# Side-chain swaps in a minibinder against a Paenibacillus YorD domain-containing protein

The target is the bacteriophage SP-beta YorD domain-containing protein from Paenibacillus.

Target sequence, possibly one domain of the protein: MKFYFQLDGDIIRDAITYPYDGYTEVDLDTTYLPAGINAGYYRLQDGVPVLDLTLKEEVDKASRPADYVELEQRLAAAEAENKKLAEESNANQLALMELHMMLLSVLPDES

Starting binder: SELEREIPAAKEIIAMYRALLSKIRRQLSKAQASGNGSDEAIQIFKSKIKTGEDLLRAAQDALAELEAQYAASQ

Backbone model:
Amino acid sequence: MKFYFQLDGDIIRDAITYPYDGYTEVDLDTTYLPAGINAGYYRLQDGVPVLDLTLKEEVDKASRPADYVELEQRLAAAEAENKKLAEESNANQLALMELHMMLLSVLPDES
Amino acid sequence: SELEREIPAAKEIIAMYRALLSKIRRQLSKAQASGNGSDEAIQIFKSKIKTGEDLLRAAQDALAELEAQYAASQ
Repeated sequence: MKFYFQLDGDIIRDAITYPYDGYTEVDLDTTYLPAGINAGYYRLQDGVPVLDLTLKEEVDKASRPADYVELEQRLAAAEAENKKLAEESNANQLALMELHMMLLSVLPDES
Repeated sequence: SELEREIPAAKEIIAMYRALLSKIRRQLSKAQASGNGSDEAIQIFKSKIKTGEDLLRAAQDALAELEAQYAASQ
């Protein structure tokens, strides 16, 4: 089947199934392309798309948004605060229970 | 008499309740100010304060009853 690749050097940037200006025609023995073909993970080597794992790692690292790091930090802070609140609530409950038991020793409701 | 021991003991327990509730209220205030605590955790904290306030009121009523018994025995 014929595919048409937009290339940056040998890196595949886009893949379509119809002719278009600036795209390189490639004839492959398949009817579909691998997942991630448009993500910049593949190099066109000797007329064949080849996954480059080093390139994939670089692309994935570069595409991580800064707001994602901040959101992860905020999630961790919220989880730590909720754990602290749970620990404090449990300690407070034990203290209240202890004081209540001490009070029962002096309640006048017993004959 | 037992009342002469029980009344000071009850007063001390009430003072401990007040101190504990003051501590819990400060913890709640810090949690609300931080904005990091879940609404569910805040509500549980408020529920425990309500429970402690009810217990404090019961302790104060018990003390008043002990004091009345002591006064009647004088």

All structures and binding effects described here were computed, and none was measured.

Round 1. The swap F45G removed a ring from the binder's second helix that had rested against target residues L85, E88 and S89. The variant was predicted to bind worse than the start, which remained the current lead. It could not be placed reliably on the target, probably because glycine offers nothing to cover that stretch of helix.

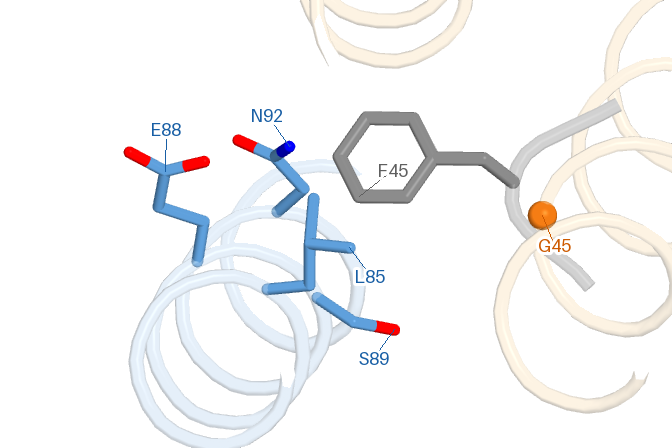
F45G beside target L85, E88, S89 and N92, with the old side chain in gray, the new one in orange and target residues in blue. These views use one predicted model apiece and draw its polar contacts as dashes; the text goes by what most predictions agree on, which may be fewer bonds.

Round 2. In the binder's first helix, Y17L replaced a tyrosine that touched target L96 and L99 and hydrogen-bonded to the backbone of H100. This was predicted to strengthen binding greatly, and the variant became the current lead. L17 touched only target L99. Elsewhere, binder K48 gained contact with target L96 but lost its hydrogen bond to Q93, and binder F45 lost contact with target S89. A smaller, wholly nonpolar side chain may fit this leucine-rich surface well enough to outweigh the lost bonds.

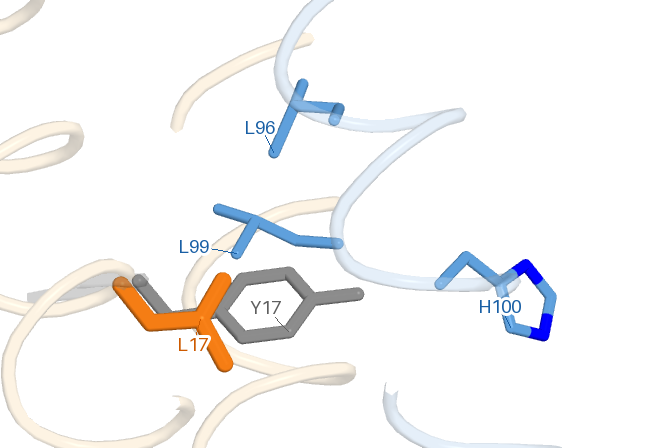
Y17L with target L96, L99 and H100.

Round 3. Binder I24, in the first helix, lay against target N92, and I24L exchanged it for its isomer. The swap was predicted to be very damaging and was dropped. L24 still touched N92, while binder K48 regained contact with target S89 and a hydrogen bond to Q93. These contacts do not explain the loss, though isoleucine's branching near the backbone may matter to the fit.

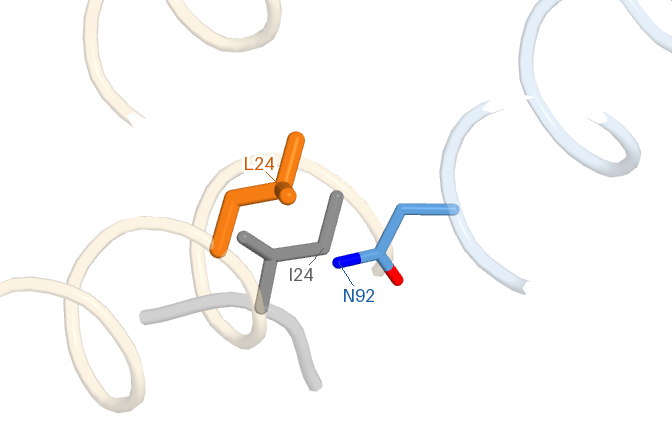
I24L next to target N92.

Round 4. E6Y put an aromatic ring early in the first helix, where the binder's glutamate touched target V106. Predicted binding was about the same, so the current lead stayed. Tyrosine met the same valine, suggesting that either side chain can supply this peripheral contact.

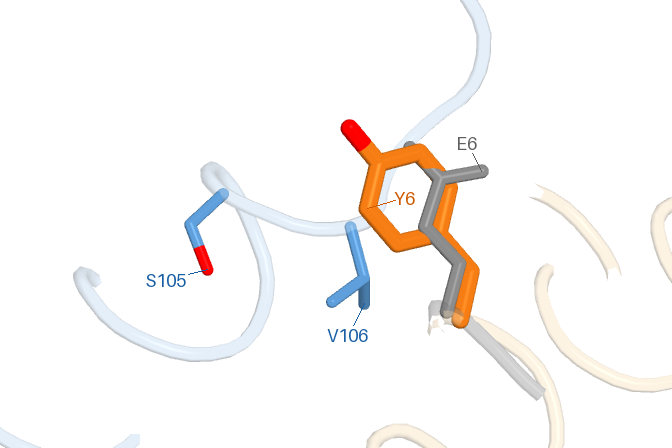
E6Y with target S105 and V106.

Round 5. Near the end of the binder's second helix, Q69W replaced a glutamine that only grazed target P108. The variant was predicted to bind much more weakly and was set aside. No dependable binding arrangement emerged. The bulky indole may be hard to accommodate beside this target loop.

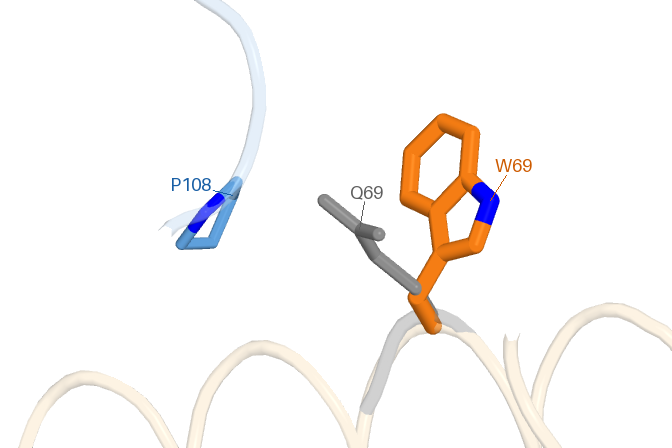
Q69W near target P108, with the variant laid onto the earlier design's pose.

Round 6. Binder L55, in the second helix, leaned on target L99 and H100 before L55E made it acidic. The swap was predicted to be tolerated, with no clear gain, and was not kept. E55 lost L99 but touched and hydrogen-bonded to H100, and binder K48 bonded to target Q93. The polar interactions may have offset the lost hydrophobic contact.

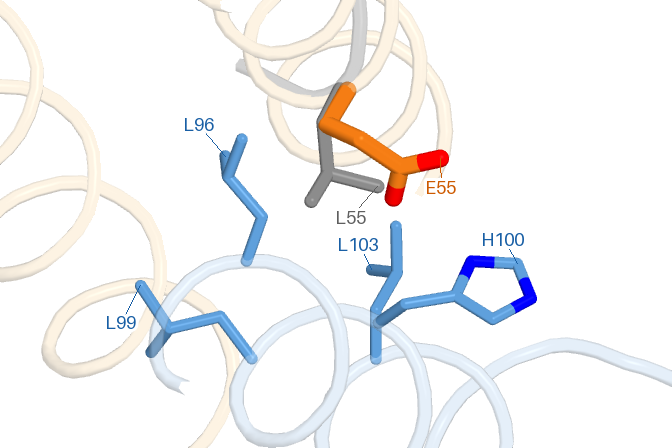
L55E with target L96, L99, H100 and L103.

Round 7. I24F placed a ring where the binder's isoleucine met target N92. It was predicted to weaken binding sharply, and isoleucine stayed. The variant had no convincing position on the target. Together with the leucine result, this suggests that the site needs a particular shape and that hydrophobicity alone is insufficient.

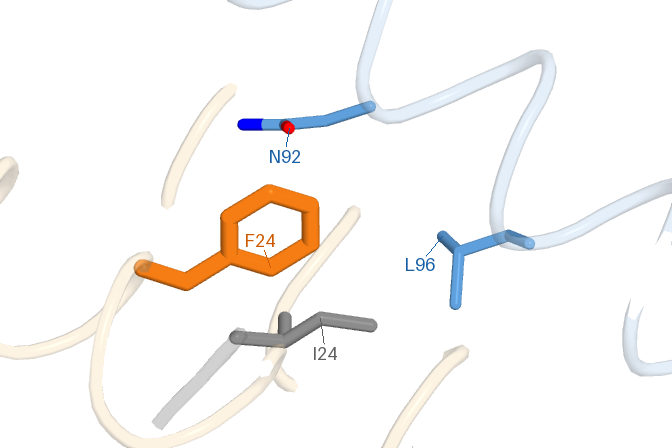
I24F beside target N92 and L96.

Round 8. T51S trimmed a methyl group from a threonine in the binder's second helix that brushed target L96. The effect was predicted to be neutral, leaving the current lead in place. S51 made no consistent target contact, while binder K48 hydrogen-bonded to target Q93. The methyl group apparently contributed little.

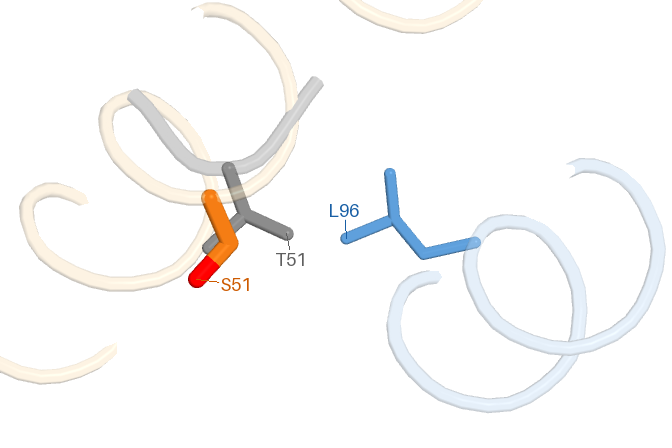
T51S near target L96.

Round 9. At the end of the binder's first helix, S34 hydrogen-bonded to target E81, and S34K gave this position a positive charge. The variant was predicted to bind about as well as the current lead and was not adopted. K34 formed a salt bridge with E81 but also sat near the positive target K84. Binder A31 lost contact with target L85, and binder K48 bonded to target Q93. These gains and costs may have cancelled.

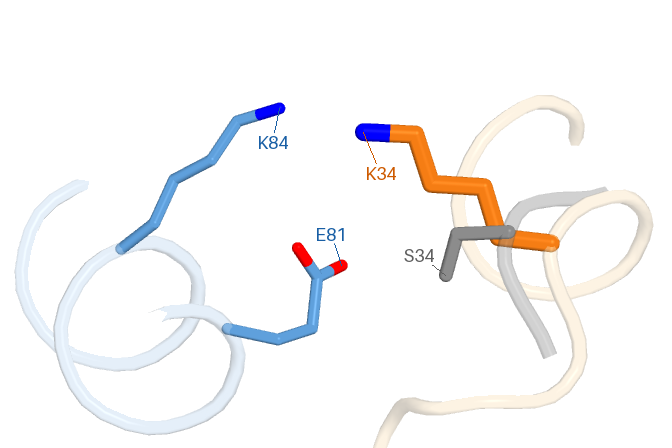
S34K with target E81 and K84.

Round 10. L55R introduced arginine where the binder's leucine touched target L99 and H100. Much weaker binding was predicted, so leucine was retained. The modelled complex was too uncertain to assign contacts. Since glutamate had been tolerated here, arginine's length or positive charge is a likelier cause than polarity itself.

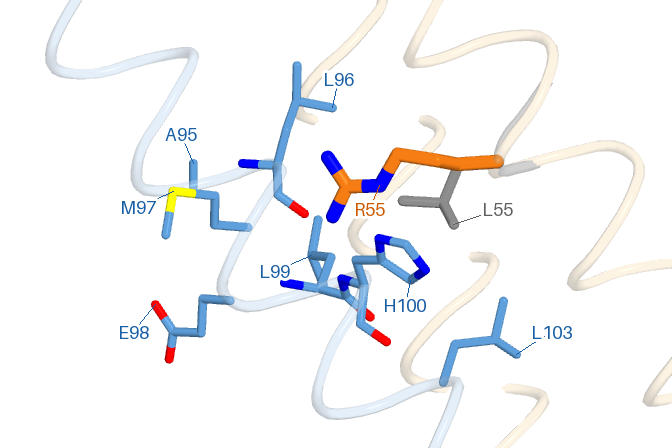
L55R laid onto the earlier design's pose, with target residues including L96, L99, H100 and L103.

Round 11. G52Q added a side chain to a glycine in the binder's second helix that scarcely reached target L96. The swap was predicted to be highly damaging and was discarded. No reliable complex resulted. Although glutamine generally suits a helix better than glycine does, there may be no room for it here.

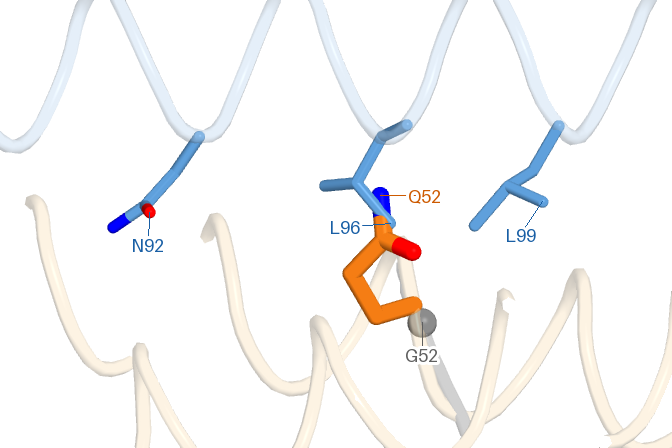
G52Q laid onto the earlier design's pose, near target N92, L96 and L99.

Round 12. Binder L20, in the first helix, nestled against target A95 and L96, and L20G removed its side chain. This variant was predicted to bind far worse and was not pursued. Its placement on the target was uncertain. Glycine probably left a gap in the hydrophobic interface and may also have loosened the helix.

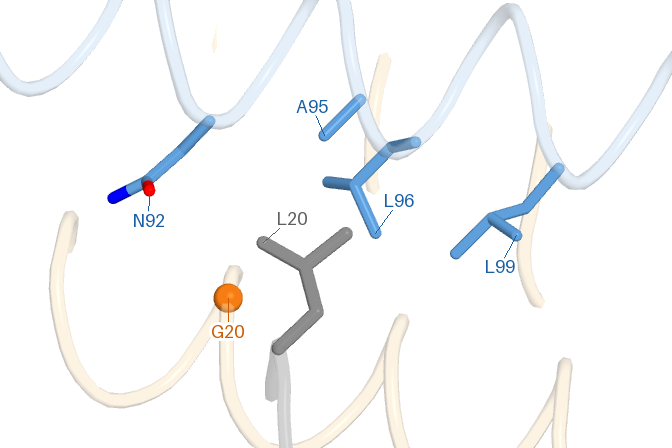
L20G with target N92, A95, L96 and L99.

Round 13. In the loop between the binder's helices, G37A added a methyl group to a residue that lightly touched target E81, N82 and L85. The swap was predicted to be advantageous and joined Y17L in the current lead. A37 touched the same residues just as lightly, but neighboring binder N36 gained a backbone hydrogen bond to target N82. Alanine is less flexible than glycine and may have steadied the loop in a suitable shape.

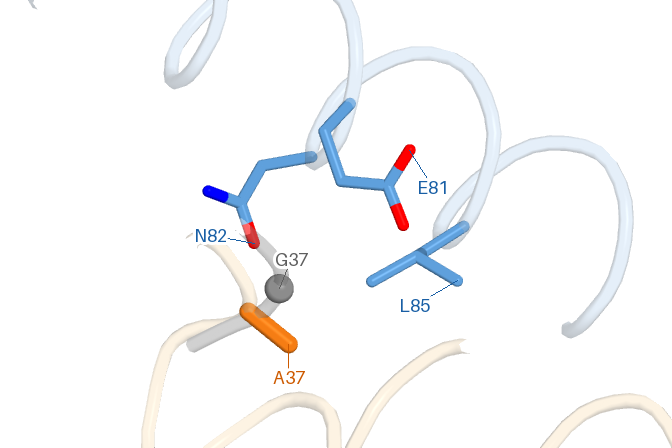
G37A beside target E81, N82 and L85.

Round 14. S29A removed a hydroxyl from a serine in the binder's first helix that had no lasting target contact. Predicted binding was essentially unchanged, and the swap was left out. Alanine did not engage the target either, which probably explains the indifference.

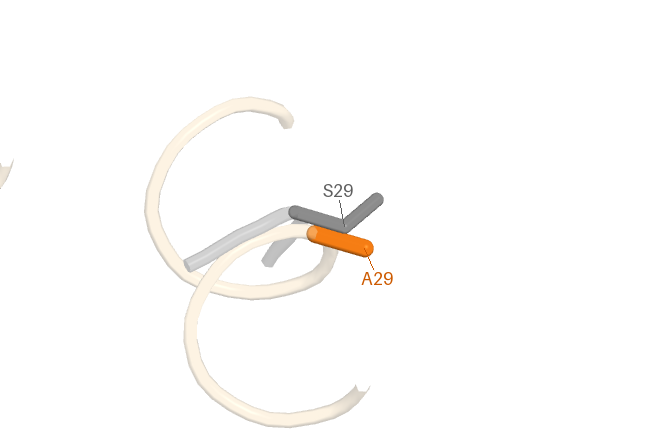
S29A, with no target residue close enough to be drawn.

Round 15. Binder A59, in the second helix, sat against target L103, and A59E made it longer and charged. The variant was predicted to bind far more weakly, so alanine remained. E59 still touched L103. Binder A9 and L20 gained contacts with target V106 and L99, respectively, while binder K48 lost target L96. A carboxylate pressed against leucine may pay to shed water without gaining a polar partner.

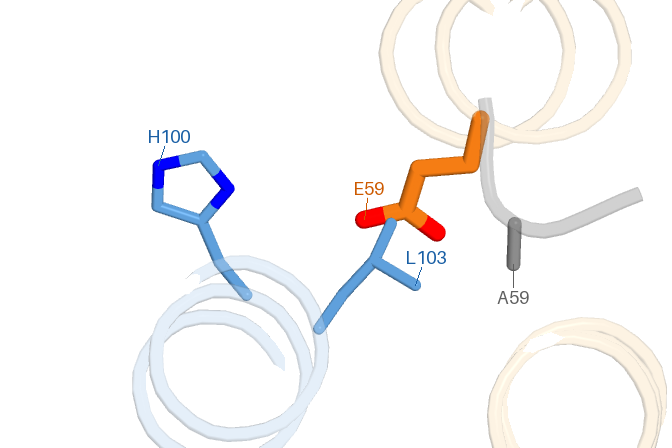
A59E with target H100 and L103.

Round 16. I44F enlarged a residue in the binder's second helix that only skimmed target S89. It was predicted to be tolerated without benefit, and the current lead stood. The ring also made only glancing contact with S89, so its extra surface probably went unused.

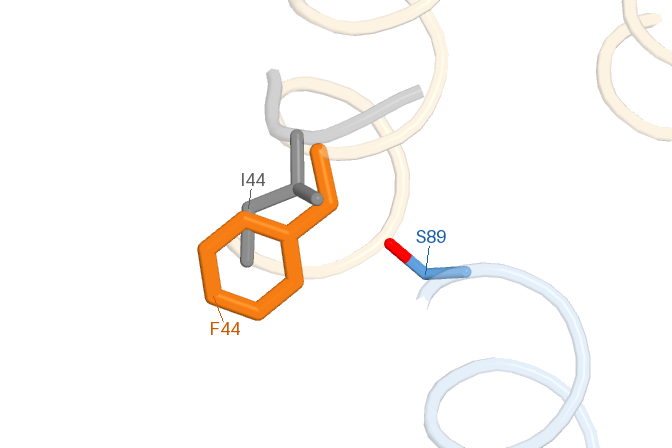
I44F near target S89.

Round 17. K48E reversed the charge of a lysine in the binder's second helix that lay against target Q93 and L96. The variant was predicted to bind more tightly and became the current lead. E48 hydrogen-bonded to target S89, N92 and Q93 and packed against all three as well as L96. Binder F45 also regained contact with target S89. The carboxylate likely suits this patch because it can accept hydrogen bonds from the clustered hydroxyl and amide groups.

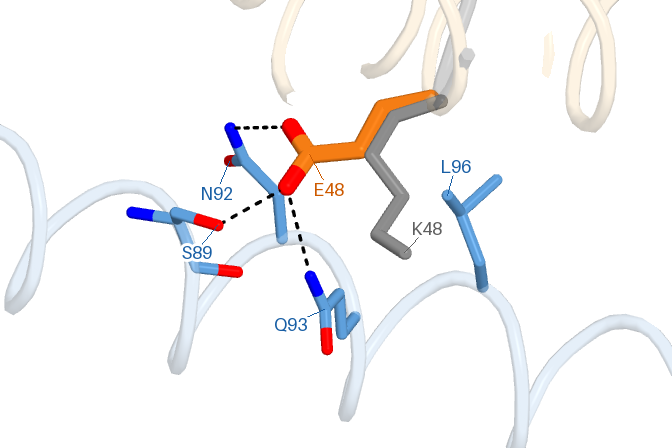
K48E with target S89, N92, Q93 and L96.

The best design overall carried Y17L, G37A and K48E. It was predicted to bind far better than the start, with a confidently modelled interface.

Final binder: SELEREIPAAKEIIAMLRALLSKIRRQLSKAQASGNASDEAIQIFKSEIKTGEDLLRAAQDALAELEAQYAASQ

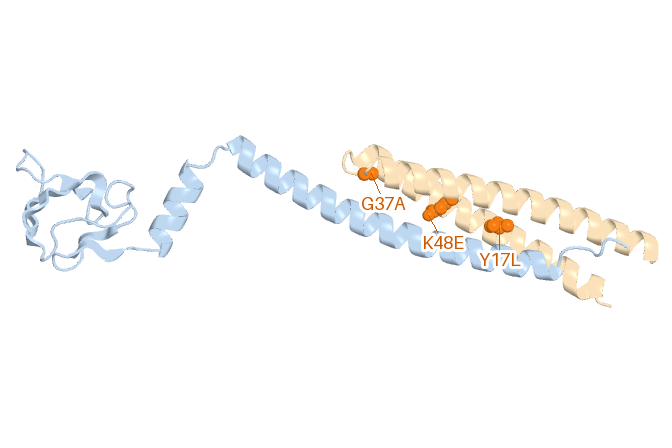
The whole final complex, with the target in pale blue, the binder in pale orange and the side chains that differ from the start as orange spheres.

The predictions favor a binder that follows the changing chemistry along the target's helix. The largely nonpolar stretch from target A95 to L103 is met by binder I13, M16, L17, L20 and A59. Here they favor leucine over tyrosine at position 17, leucine over glycine at 20 and alanine over glutamate at 59. Opposite target H100, binder position 55 accepts leucine or glutamate.

At the polar patch of target S89, N92 and Q93, they favor glutamate at binder position 48 and isoleucine at 24, with binder K23 and Q27 adding hydrogen bonds to N92. Further along, binder F45 covers target L85 and S89, and alanine is preferred at position 37, in the binder loop whose backbone bonds to target N82.

The binder changes to avoid, by these predictions, are stripping the side chains from L20 or F45, reshaping I24, placing arginine at 55 or glutamate at 59, and adding bulk at G52 or Q69, where light contact was no guarantee that a larger residue would be tolerated.